Client: The target is a RuvC-like resolvase from unclassified Caudoviricetes: MARSRVVMGADPGETTGLAAFAGGKIAWSAEVPNAIDGIIEFIATDQLPRFDVLVIESFIVEPDFVGRAFASEVLGILYAHAKSIGAEVYLQTRSQKALVKRGTEAERFAWLRSHGYEGSSHVLDAITHCLLRLRREKNLEVVRKHWP
The starting minibinder is: DRERRKLYIRALRAFGDIMKELREEGDDDLIIIFIRAARAAEDDDDDELRRLIAKARDGFGDERLAEYMRPFFAVIKAGGLDPEPFREFLELVQ

Backbone model:
Amino acid sequence: MARSRVVMGADPGETTGLAAFAGGKIAWSAEVPNAIDGIIEFIATDQLPRFDVLVIESFIVEPDFVGRAFASEVLGILYAHAKSIGAEVYLQTRSQKALVKRGTEAERFAWLRSHGYEGSSHVLDAITHCLLRLRREKNLEVVRKHWP
Amino acid sequence: DRERRKLYIRALRAFGDIMKELREEGDDDLIIIFIRAARAAEDDDDDELRRLIAKARDGFGDERLAEYMRPFFAVIKAGGLDPEPFREFLELVQ
């Protein structure tokens, strides 16, 4: 019997949100502080579960941005790790977070909670990316459950 | 097994130091270019790969680019994955 495909969503930053979707639910989630150092320690202490897919929020470079985005360094390390374990990696932008029409952050989080998802804002953002990826893949079970 | 994991964590730390350097120097655009180039190489999209490598070489120079790519490949190799899909990217840099 084939194992469930594991989709790991990530909201990288100074505190990184992580959520693993498997078997029709969020099977695991965490917040990892201390930016890239925290992620490396998480991996080194075997706290990061295996996954088949990483969906990570990409950084959109804006004209006035200075290179202080902890998200960029965490994105780089998570990408390298994902490739080392043979996972597929997808980048999703912040503008792609439309789970709900008219999509304010508060409305998106309320929608997620109404479907039984819980966690900090970072974890909920990671879950958002999981669901968006699965919807884009036209996963029938997930689509029917969330967008009947 | 234990020795391979120690090498993996060491490589991951080295790559992490490069990522911090890019952020501190304001060159974190290169991180995105690097990731997109690796995806292009994986997807066998030679035109996109060459475009991204040329952009990176113009902005950062071959020596810096190779310096940053080496720890990435060390992480891939230490994790037990064959780096062959990415070799052409490294060769184009060096």

Consultant: Every structure and outcome here is a computed prediction, with no binding measurements behind it.

Client: The first round is L12W. Binder Leu12, in helix 1, packs against target Ile43 and Ile77. Is the change predicted to hurt binding?

Consultant: Yes, badly. The variant finds no reliable placement on the target. Tryptophan's double ring is probably too bulky for this hydrophobic spot.

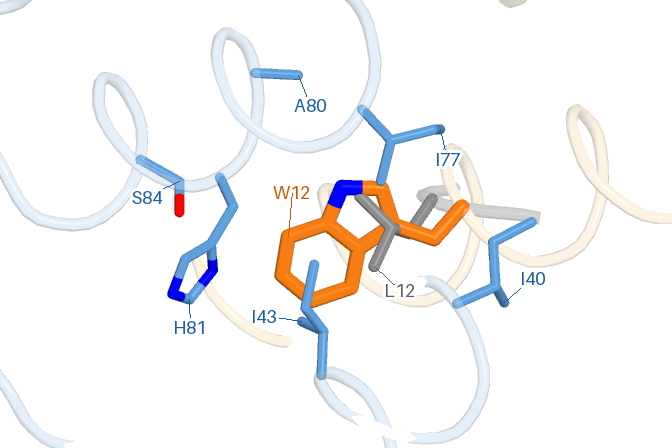
L12W near target Ile43 and Ile77, with the old side chain gray, the new one orange and target residues blue. The close-ups each come from a single predicted structure, whose polar contacts are dashed; the description keeps to bonds found in a majority of the models.

Client: Next is I9V/R23W/V75F. Binder Ile9 touches target Ala44, and Val75 touches target Ala80. Binder Arg23 lies along target Arg68, Ala69 and Phe70 and forms a salt bridge with Glu73. Is predicted binding gained or reduced?

Consultant: Sharply reduced, with no dependable pose. Tryptophan cannot replace that salt bridge, though any of the three changes could be responsible.

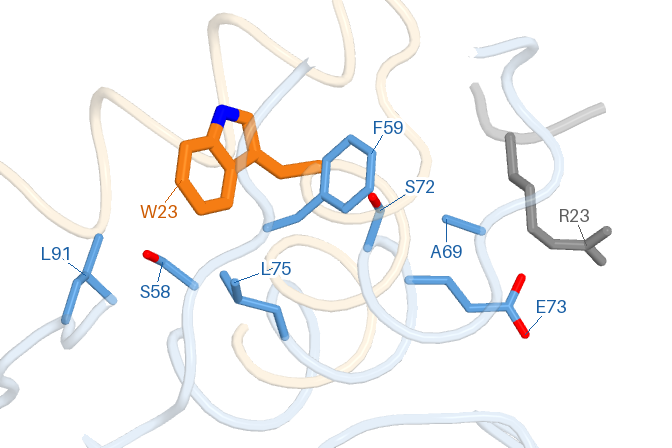
R23W laid onto the earlier design's pose, near target Ala69, Ser72 and Glu73.

Client: In K20R/D28Y/I76Y, binder Lys20 touches target Ile36 and pairs with Asp37. Binder Asp28 hydrogen-bonds to target Ser72, and binder Ile76 meets target Lys83 and Ser84. Any predicted benefit?

Consultant: None; it's a liability, and the docking becomes uncertain. Arginine keeps the charge, so the bulky tyrosines are plausible but unproven suspects.

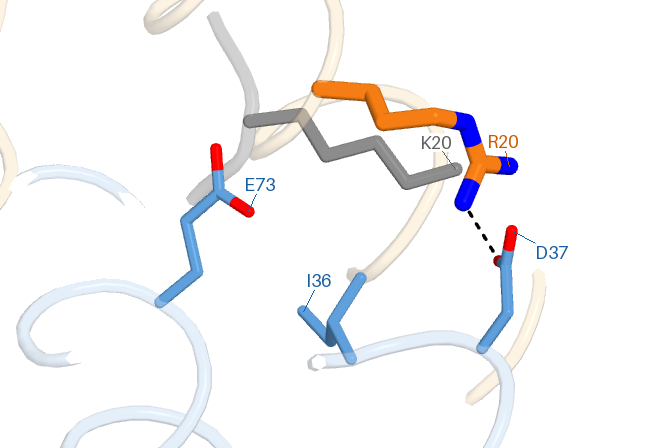
K20R beside target Ile36, Asp37 and Glu73.

Client: I can only fund variants expected to improve binding. Does D29E/L30F/E42D qualify? In helix 2, binder Asp29 and Leu30 have no steady target contact, while Glu42 pairs with target Lys83.

Consultant: It qualifies; predicted binding goes up, making this the best design so far. Binder Asp42 keeps the salt bridge and adds a hydrogen bond to target Tyr79. Binder Ile35 and Arg36 now reach target Ile60, while binder Phe72 leaves Tyr79. The shorter acid may fit better, but Glu29 and Phe30, though still without steady contacts, could contribute.

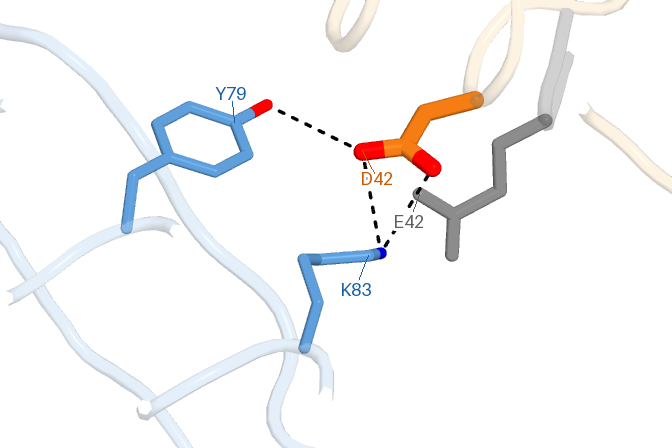
E42D with target Tyr79 and Lys83.

Client: On that new background comes I32D/F34L/V75S. Binder Ile32 rests on target Ile60 and Phe65, binder Phe34 grazes target Gly76, and binder Val75 meets target Ala80. Do these changes hurt in the prediction?

Consultant: Yes, severely, and no clear binding arrangement emerges. Putting polar groups against hydrophobic neighbors may be costly, as may losing the ring; this round cannot separate them.

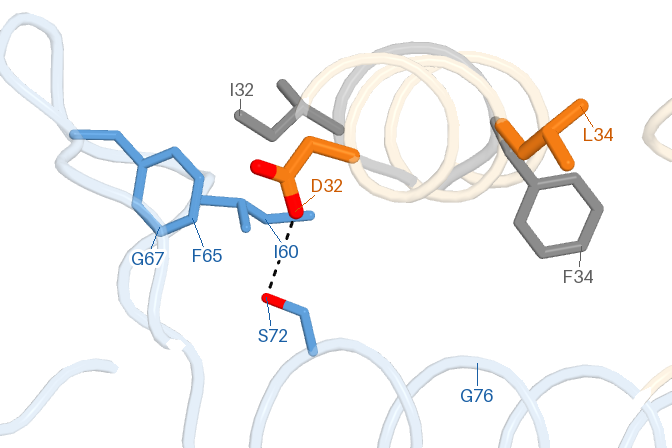
I32D and F34L near target Ile60, Phe65 and Gly76.

Client: Binder Arg36 hydrogen-bonds to the target backbone at Ile60 and Glu62. Is modelled binding gained or reduced with R36Y?

Consultant: Reduced. Tyrosine makes no lasting target contact. Arginine's long, flexible chain probably delivers hydrogen-bond donors where a stiff ring cannot.

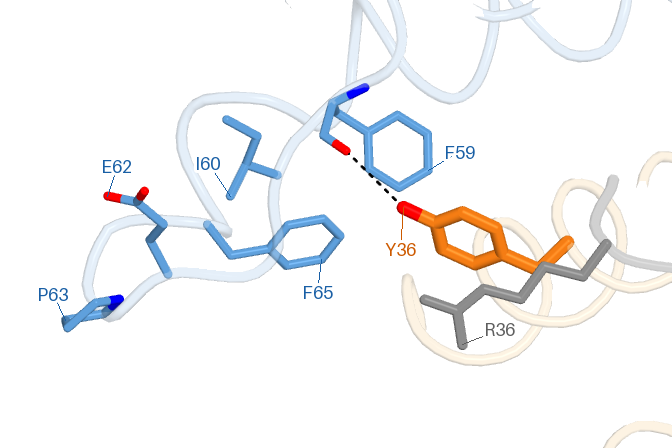
R36Y beside target Ile60, Glu62 and Phe65.

Client: Any computed benefit from R23G/I32A/R36K? Binder Arg23 contacts target Ala69, Phe70 and Glu73, binder Ile32 covers target Ile60 and Phe65, and binder Arg36 holds that nearby backbone.

Consultant: None. It's a major liability, leaving no trustworthy pose. Glycine removes a salt bridge and can loosen a helix, while alanine offers less packing surface, but the blame cannot be apportioned.

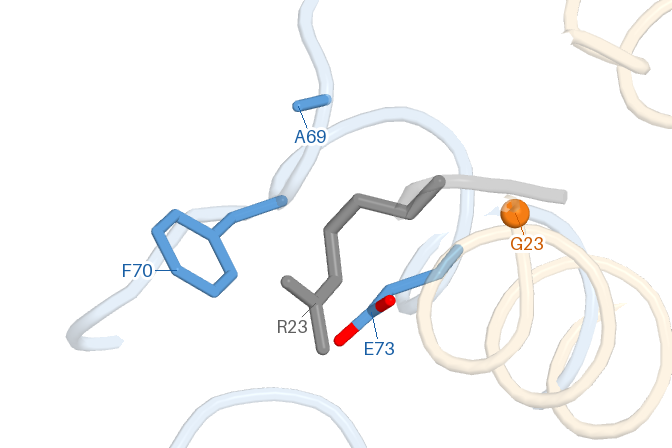
R23G laid onto the earlier design's pose, near target Ala69, Phe70 and Glu73.

Client: Binder Asp28, in a loop, now touches target Gly67. Does D28A earn a place in my budget?

Consultant: It doesn't; predicted binding goes down. Alanine loses that contact, although binder Ile76 picks up target Ser84. Aspartate may also help shape the turn into helix 2.

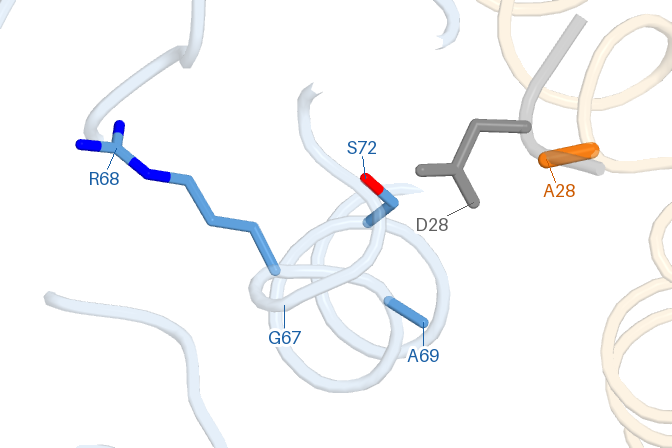
D28A near target Gly67 and Ser72.

Client: Binder Tyr8, in helix 1, packs against and hydrogen-bonds to target His81 and Ser84. Is Y8H expected to hurt binding?

Consultant: No, it's predicted to help greatly, and becomes the best design so far. Histidine keeps the same interactions. Binder Ile31, Phe34 and Asp42 gain packing on target Glu73, Gly76 and Lys83, respectively, while binder Phe15, Lys20 and Arg23 lose some. The smaller ring perhaps lets helix 2 settle closer.

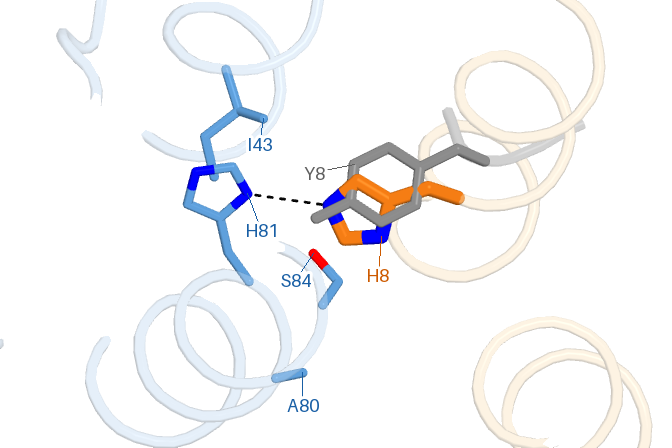
Y8H beside target His81 and Ser84.

Client: With His8 in place, binder Ile32 no longer has a steady target contact. Is predicted binding gained or reduced with I32R?

Consultant: Neither; it's about the same, so Ile32 stays. Arginine packs against target Ile60 and Phe65 and hydrogen-bonds to the Ile60 backbone. Those new contacts bring no evident gain, possibly because immobilizing a flexible side chain has a cost.

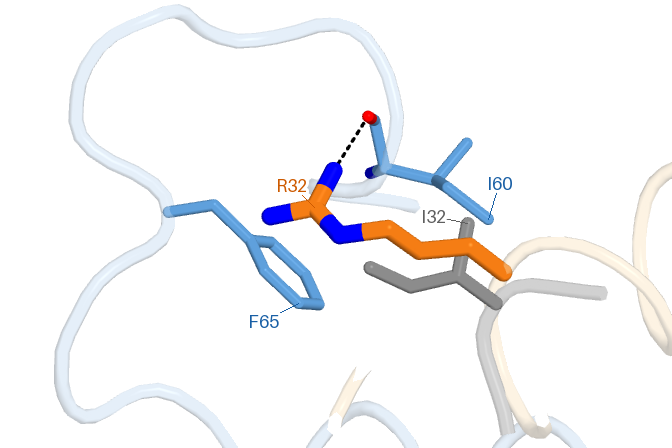
I32R with target Ile60 and Phe65.

Client: Binder Leu12 now leans on target Ile43. Any predicted benefit from L12M?

Consultant: None; it's a serious liability. Methionine contacts target Ile77 and His81 instead. Despite some gains elsewhere, binder His8 loses packing on target Ser84, and binder Ile31 and Phe34 leave target Glu73 and Gly76. Taken with the tryptophan result, this suggests the site needs leucine's compact, branched shape.

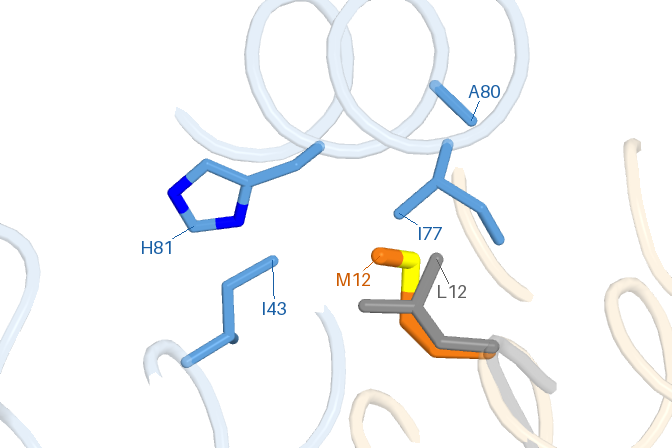
L12M among target Ile43, Ile77 and His81.

Client: Is G16M/R36S/F72W worth funding? Binder Gly16 lightly brushes target Ile36, Ile40 and Ile77. Binder Arg36 now only skims target Ile60, and binder Phe72 sits on target Ala80.

Consultant: It isn't; predicted binding falls steeply, with no settled pose. Glycine may leave room for the target's isoleucines that methionine takes away, though the other changes could matter as much.

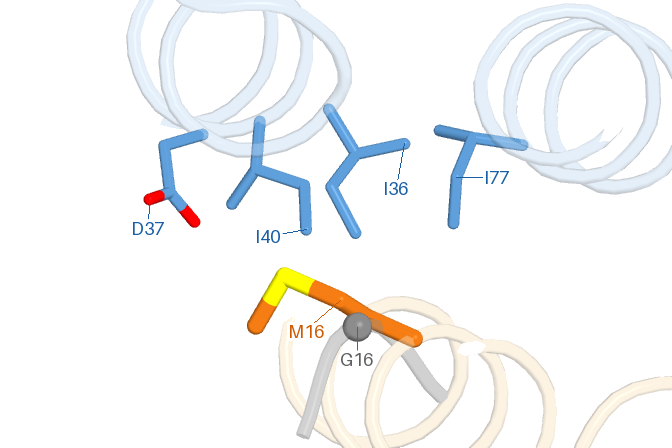
G16M facing target Ile36, Ile40 and Ile77.

Client: Binder Phe15 packs against target Ile77, binder Ile32 has no firm partner, and binder Ala38 meets target Tyr79. Does F15M/I32T/A38K hurt modelled binding?

Consultant: Yes, heavily, and its position on the target becomes unreliable. Losing the aromatic ring or crowding Tyr79 with lysine could explain it, but no change is isolated.

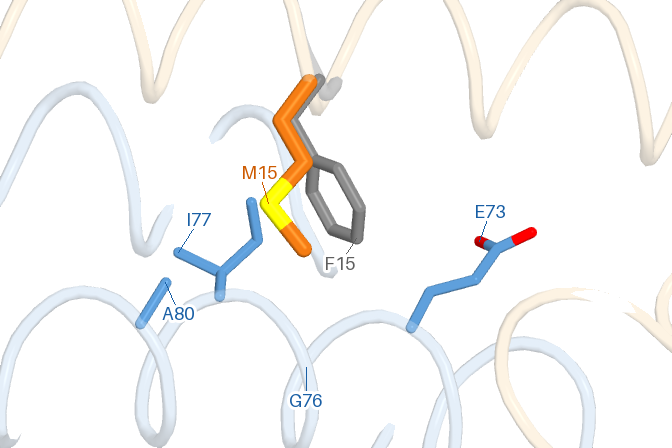
F15M near target Gly76, Ile77 and Ala80.

Client: Binder Arg36 has just that faint contact with target Ile60. Is predicted binding gained or reduced with R36T?

Consultant: Greatly reduced. Threonine also grazes Ile60, so the local contacts don't explain it. Binder Arg13, Phe15 and Arg23 gain packing, while His8, Ile31 and Phe34 lose it much as with L12M. Threonine suits helices poorly and might disturb helix 2.

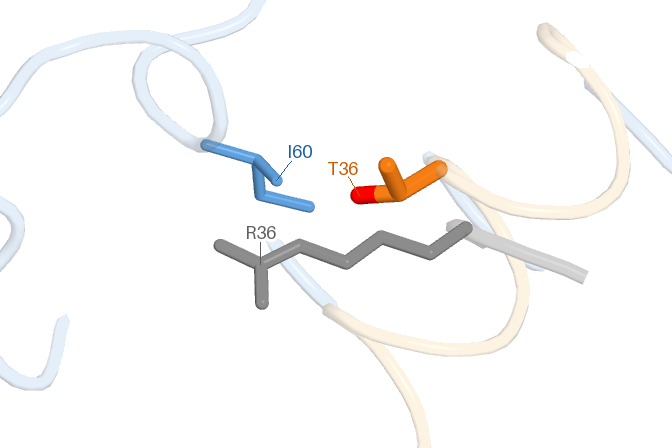
R36T beside target Ile60.

Client: Binder Phe72, in helix 4, packs on target Ala80. Any expected benefit from F72L?

Consultant: No benefit, no clear harm, so Phe72 stays. Leucine loses the Ala80 contact, and binder His8 loses its packing on target Ser84. Neither seems essential by itself.

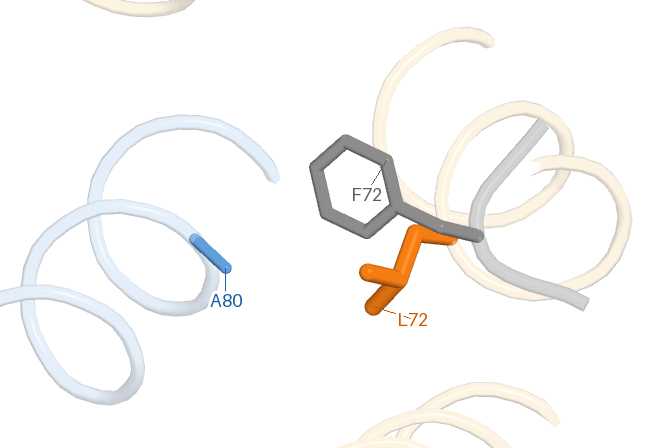
F72L beside target Ala80.

Client: Which design comes out best overall?

Consultant: The one carrying Y8H/D29E/L30F/E42D, with a confidently modelled interface and far better predicted binding than the start: DRERRKLHIRALRAFGDIMKELREEGDDEFIIIFIRAARAADDDDDDELRRLIAKARDGFGDERLAEYMRPFFAVIKAGGLDPEPFREFLELVQ

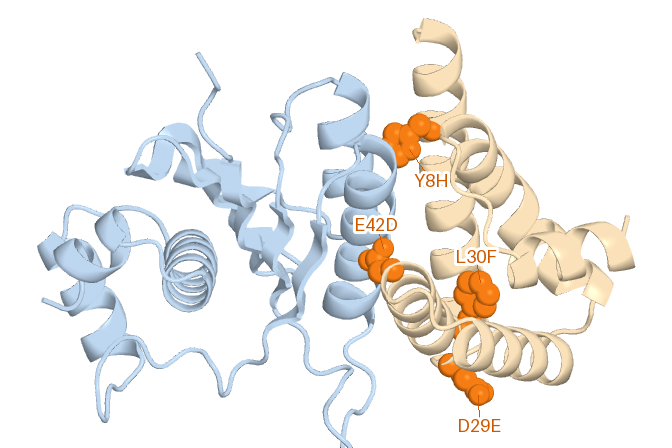
The final complex, with the target pale blue, the binder pale orange and side chains that differ from the start as orange spheres.

Client: What does this target want from a binder?

Consultant: The predictions favor closely fitted hydrophobic side chains against its helices, flanked by polar partners. On binder helix 1, the clearest preferences are histidine at 8, hydrogen-bonding to target His81 and Ser84, and leucine at 12, against target Ile43. Binder Ile9, Phe15 and Met19 extend the packing, while the positive Arg5, Lys20 and Arg23 pair with target Asp46, Asp37 and Glu73. None of those is tested alone.

On helix 2, binder Ile31, Phe34, Ile35, Ala38 and Arg39 cover the target from Ser72 to Tyr79. The favored design has a short acid at binder position 42, engaging target Tyr79 and Lys83, although that change comes only in combination. Binder Asp28 and Arg36 are worth keeping despite their sparse final contacts, whereas arginine at 32 and leucine at 72 are tolerated.

The predictions argue against tryptophan or methionine at binder position 12, alanine at 28, and tyrosine or threonine at 36. More tentatively, they discourage removing Arg23 or enlarging Gly16 and Ala38.